An arginine flanked by two others on a helix is the landmark of this site on bacterial endonuclease III, a DNA repair enzyme. The design set against it is a helical minibinder of 67 residues. Every structure and every effect on binding described here is computed, not measured.

Target sequence: MNEKKSGESRVEGREPEARSVAAICRRLRKSHGPVEWPEQWPVLDELVATILSQNTSDKNSSAAFEELRRTFADWDAVRRAPAAKIARAIRSGGLSKQKAPRIKAILQRIHEERGALSLEFLHDMRAPEAAAWLSAFPGVGPKTAACVLLFACRKPVLPVDTHVHRVSRRLGLIGQKVDAVKAHRQLAAMVPPRLVLEFHILLIRHGRTVCLAQRPKCEACPLFDLCPEGHRRSSTPSFPSSALRHSAP

Starting binder: MKEELVKLYKELKKLLEENPKDYDDETAVKLVSIKEKFMKLYDNASEEEKDEAIDLKDIFLELYDNF

That arginine is the target's R169, and its neighbours are R166 and R170. The binder's third helix runs past them, while its second meets target residues L95, S96 and K97. Each mutant is compared with the parent sequence, meaning the best design so far.

What happens when V6E puts a negative charge on the binder's first helix?

Result: Predicted binding is essentially unchanged, and the swap is not kept. Valine only grazes the target's A243, and glutamate only grazes its S247, so there seems to be little at stake.

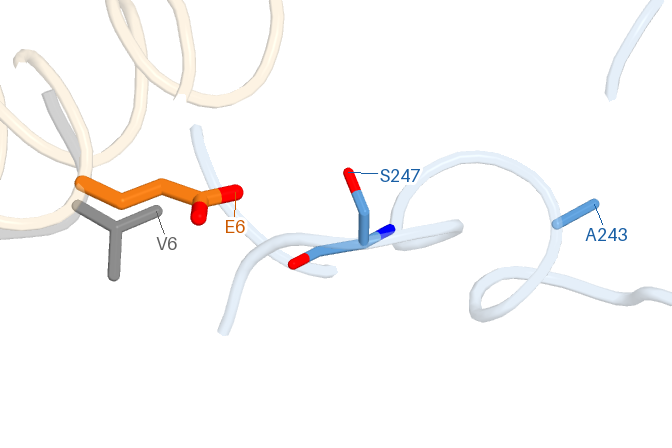
The V6E swap near target A243 and S247, with the old side chain gray, the new one orange and target residues blue. Each close-up shows one of several predicted models, with close polar atoms joined by dashes; the discussion ignores those that don't recur across predictions.

How does I54W, a larger side chain on the third helix, fare?

Result: It is predicted to diminish binding sharply, so isoleucine stays. I54 rests against the target's R169, whereas the mutant has no reliably modelled placement. The indole ring may be too bulky for this spot.

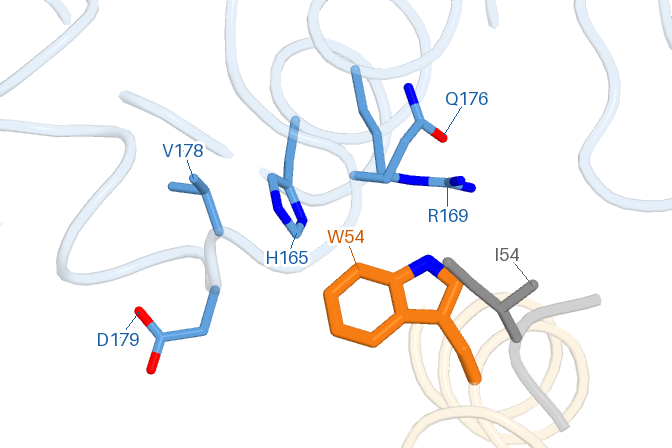
The I54W swap with target H165, R169 and Q176.

What follows from trimming a first-helix lysine with K13A?

Result: The prediction holds level, and the parent sequence stands. Lysine brushes the target's P249 and alanine makes no lasting contact, which suggests that this light touch is dispensable.

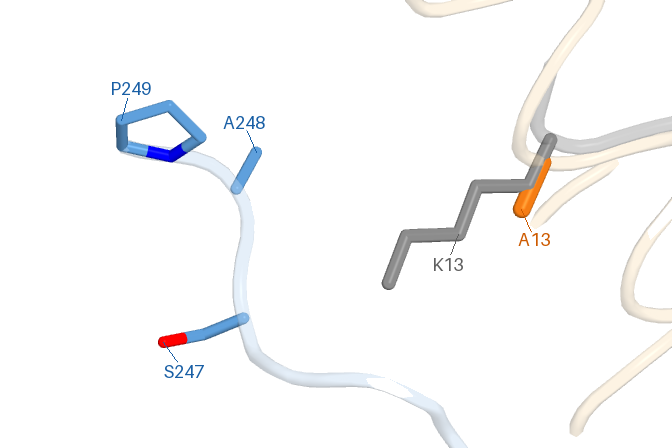
The K13A swap beside target S247, A248 and P249.

What if D58Q replaces a third-helix acid with a neutral amide?

Result: A large predicted loss rules it out. The binder's D58 forms salt bridges with target R169 and R170 and lies against R166 and A213. With glutamine, the model finds no convincing way to seat the binder. An amide can still make hydrogen bonds, but it cannot offset the arginines' charge, which is probably what matters.

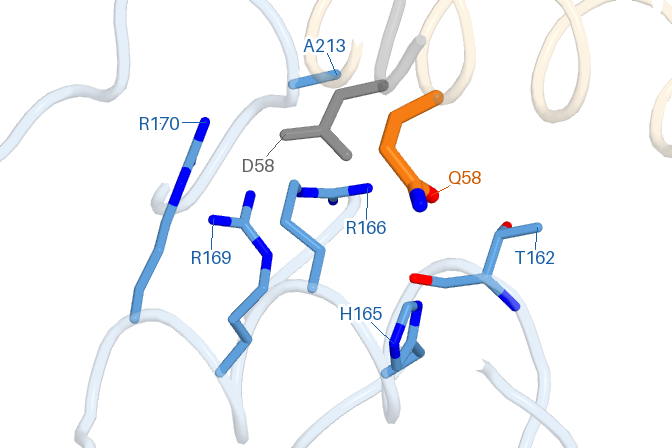
The D58Q swap among target R166, R169, R170 and A213.

One turn along that helix, what does the hydrophobic swap E62L do?

Result: Predicted binding falls steeply, and the swap is dropped. Glutamate sits against the target's A213, a contact that leucine might seem to suit, yet the mutant's placement becomes uncertain. The position may need a polar or acidic group, given that target H163 and R166 are nearby.

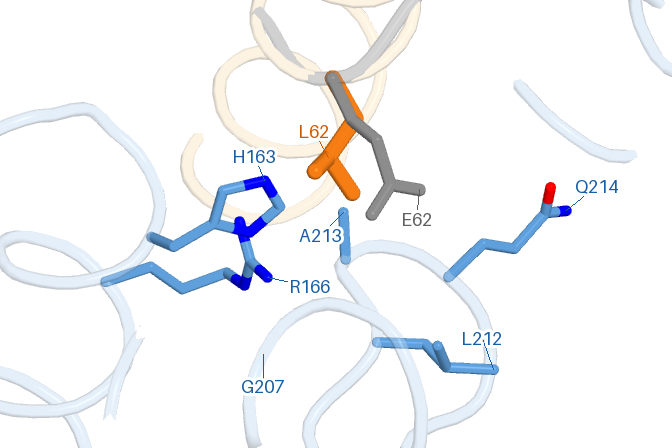
The E62L swap, laid onto the parent sequence's pose, with target H163, R166 and A213.

How does the second helix respond to an added acid, V29E?

Result: This swap is predicted to boost binding, and the mutant becomes the parent sequence. Valine and glutamate both merely skim target L95 and Q98, so the contacts do not explain the gain.

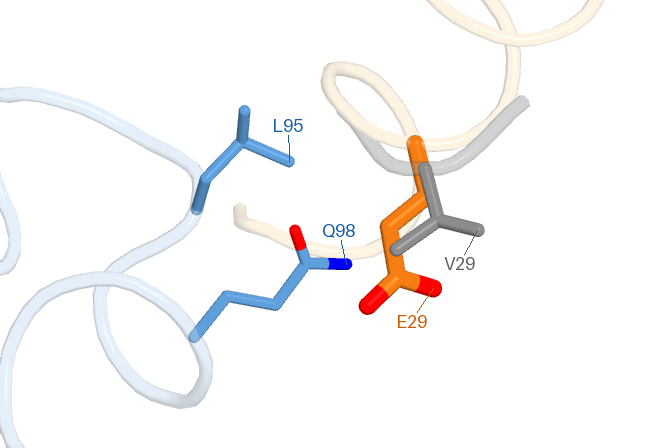
The V29E swap next to target L95 and Q98.

With E29 now in the binder, what does I54W do?

Result: Again there is a large predicted loss, and isoleucine remains. Its contact with target R169 gives way to a complex that cannot be modelled with confidence. The same outcome in both backgrounds points to a local problem with tryptophan.

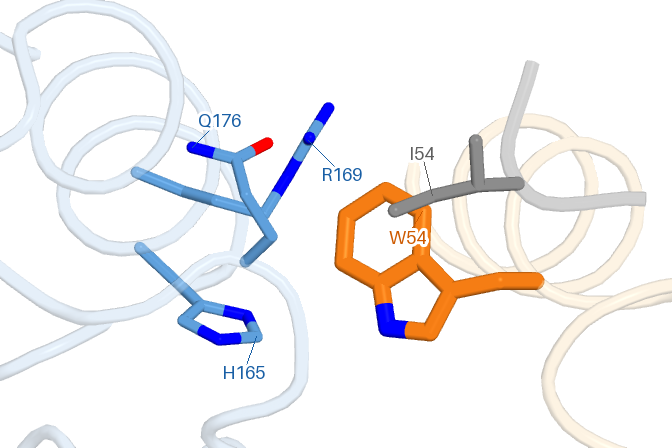
The I54W swap near target H165, R169 and Q176.

What about F67L, which removes the aromatic ring at the binder's tip?

Result: It makes no clear difference to predicted binding and is not carried forward. Phenylalanine leans on target N55 and T56, while leucine reaches only T56. A smaller hydrophobic group apparently serves about as well in this terminal loop.

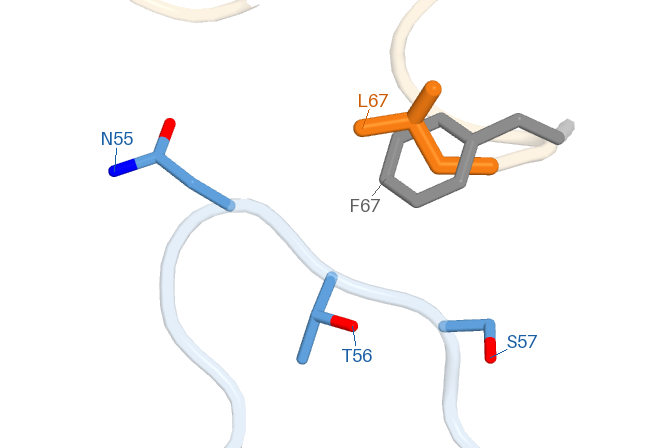
The F67L swap with target N55, T56 and S57.

What comes of V32T, which trades a methyl group for a hydroxyl on the second helix?

Result: The mutant shows a predicted loss and is set aside. Valine nestles against target N55 and L95, but threonine holds no steady contact. Elsewhere, the binder's D25 loses its hydrogen bond and packing with target S96, and its F67 leaves target T56. Because valine and threonine are similar in shape, the likely cause is polarity, which may loosen this whole side of the interface.

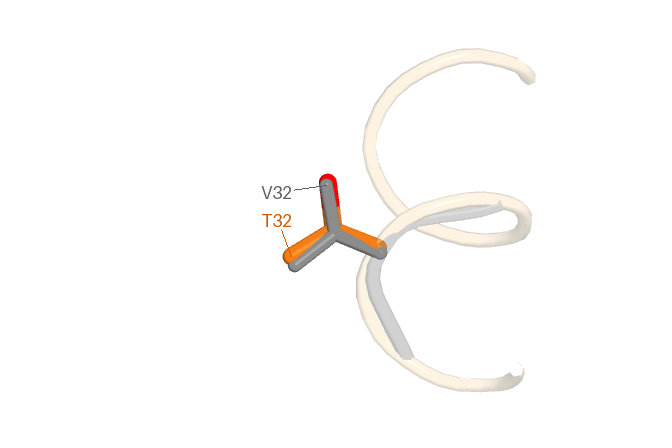
The V32T swap, with the parent binder laid onto the mutant's pose.

How does threonine fare on the third helix, as I59T?

Result: It is predicted to diminish binding, so the parent sequence is retained. Isoleucine fits against target A213 and Q214, which threonine scarcely reaches. The shorter, more polar side chain probably covers too little of this target loop.

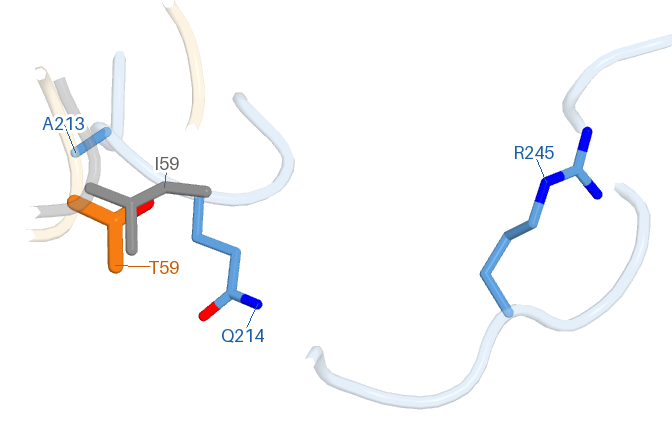
The I59T swap beside target A213, Q214 and R245.

What if D58W offers the target's arginines an aromatic ring?

Result: The predicted loss is large, and aspartate stays. The salt bridges to target R169 and R170 are no longer possible, and no trustworthy binding arrangement emerges. Tryptophan can stack on arginine in other settings, but its showing here, alongside glutamine's, suggests a need for a compact negative charge.

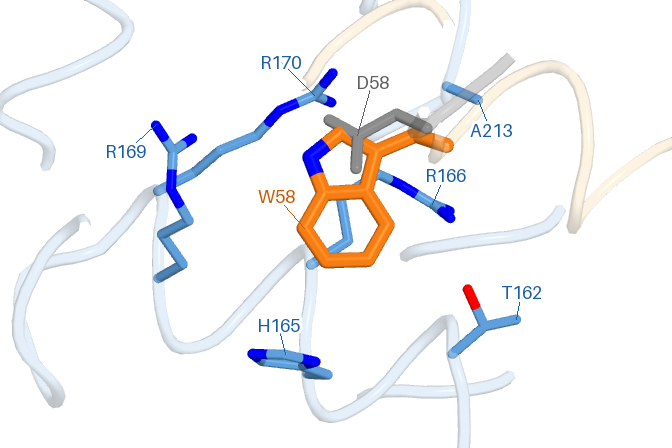
The D58W swap among target R166, R169, R170 and A213.

Near the end of the third helix, what is the effect of D65N?

Result: Binding is predicted to weaken, and the swap is discarded. Aspartate both hydrogen-bonds to the target's T162 and presses against it, whereas asparagine keeps only the hydrogen bond. Either the looser fit or the missing charge could be responsible.

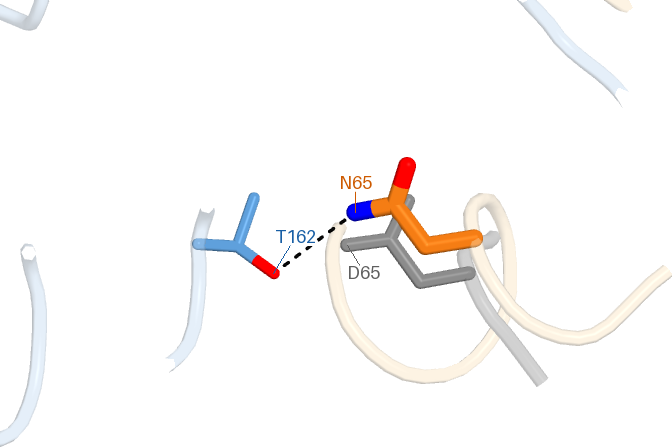
The D65N swap with target T162.

What happens when E62D shortens a third-helix acid by one carbon?

Result: A predicted gain brings D62 into the parent sequence alongside E29. Glutamate at this stage touches target A213 and hydrogen-bonds to its backbone, while aspartate keeps the touch without that bond. The contacts alone therefore do not account for the gain. Taken with E62L, it suggests that an acid suits this position and a short one fits best.

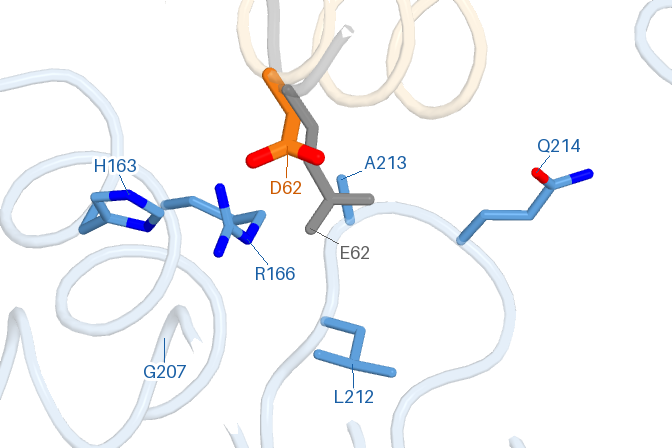
The E62D swap near target H163, R166, A213 and Q214.

In a binder carrying E29 and D62, how does V6E behave?

Result: Predicted binding hardly moves, so valine is kept. Neither side chain has a persistent contact with the target, consistent with a position outside the working interface.

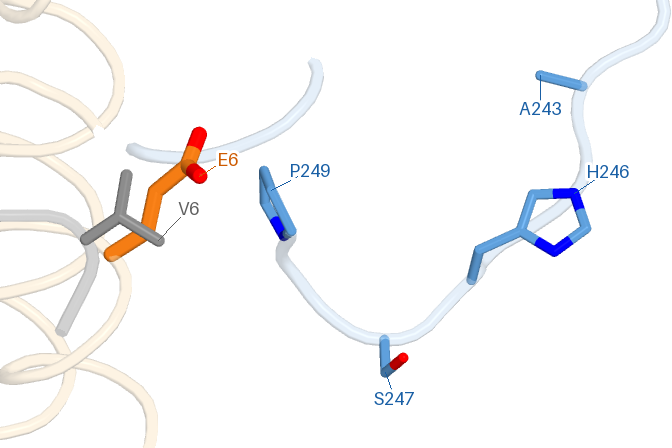
The V6E swap with target A243, H246, S247 and P249.

What does N19F do in the loop between the binder's first and second helices?

Result: It is predicted to boost binding and joins the parent sequence. Neither asparagine nor phenylalanine steadily touches the target. However, the binder's nearby Y23 gains a hydrogen bond to the backbone of target N55 and settles against target T56 and N60. The new ring may act indirectly, by shaping the loop that presents Y23.

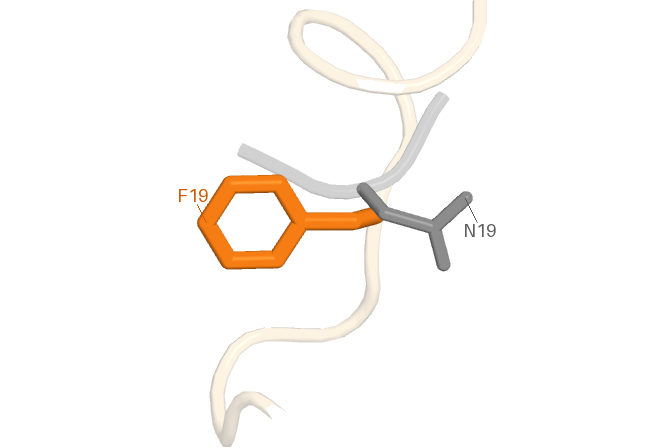
The N19F swap in close-up.

The best design overall combines V29E, E62D and N19F. It shows a large predicted gain over the start, and its interface is modelled with confidence.

Final binder: MKEELVKLYKELKKLLEEFPKDYDDETAEKLVSIKEKFMKLYDNASEEEKDEAIDLKDIFLDLYDNF

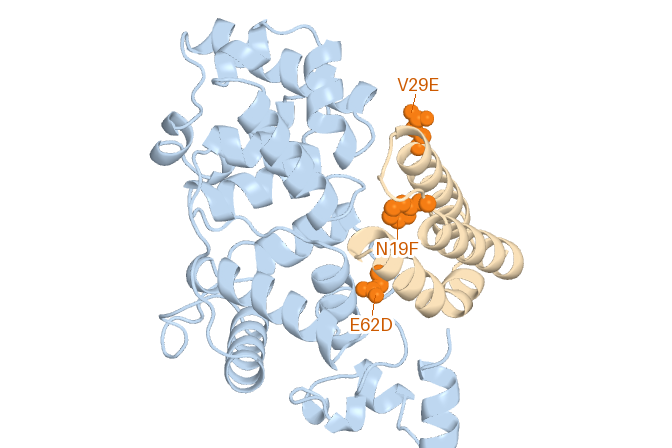
The whole final complex, with the target pale blue, the binder pale orange and the side chains from N19F, V29E and E62D as orange spheres.

For this target, the predictions favor a third helix with short acidic side chains: D58 for target R169 and R170, D62 beside target A213, and D65 at target T162. The binder's E47 and D51 also pair with target K177, and its D55 with target R233, although no swap tests them. Among these acids, the predictions prefer medium-sized hydrophobic residues, with I54 on target R169 and I59 on target A213 and Q214.

On the other side of the interface, they favor a nonpolar V32 against target N55, with the binder's Y23 and D25 hydrogen-bonding to the target backbone. E29 and F19 are favored in the binder too, despite little or no direct contact, while its positions 6, 13 and 67 tolerate the swaps tried. The changes to avoid, by these predictions, are removing the acid at binder position 58, 62 or 65, putting tryptophan at 54, and replacing the hydrophobic residue at 32 or 59 with threonine.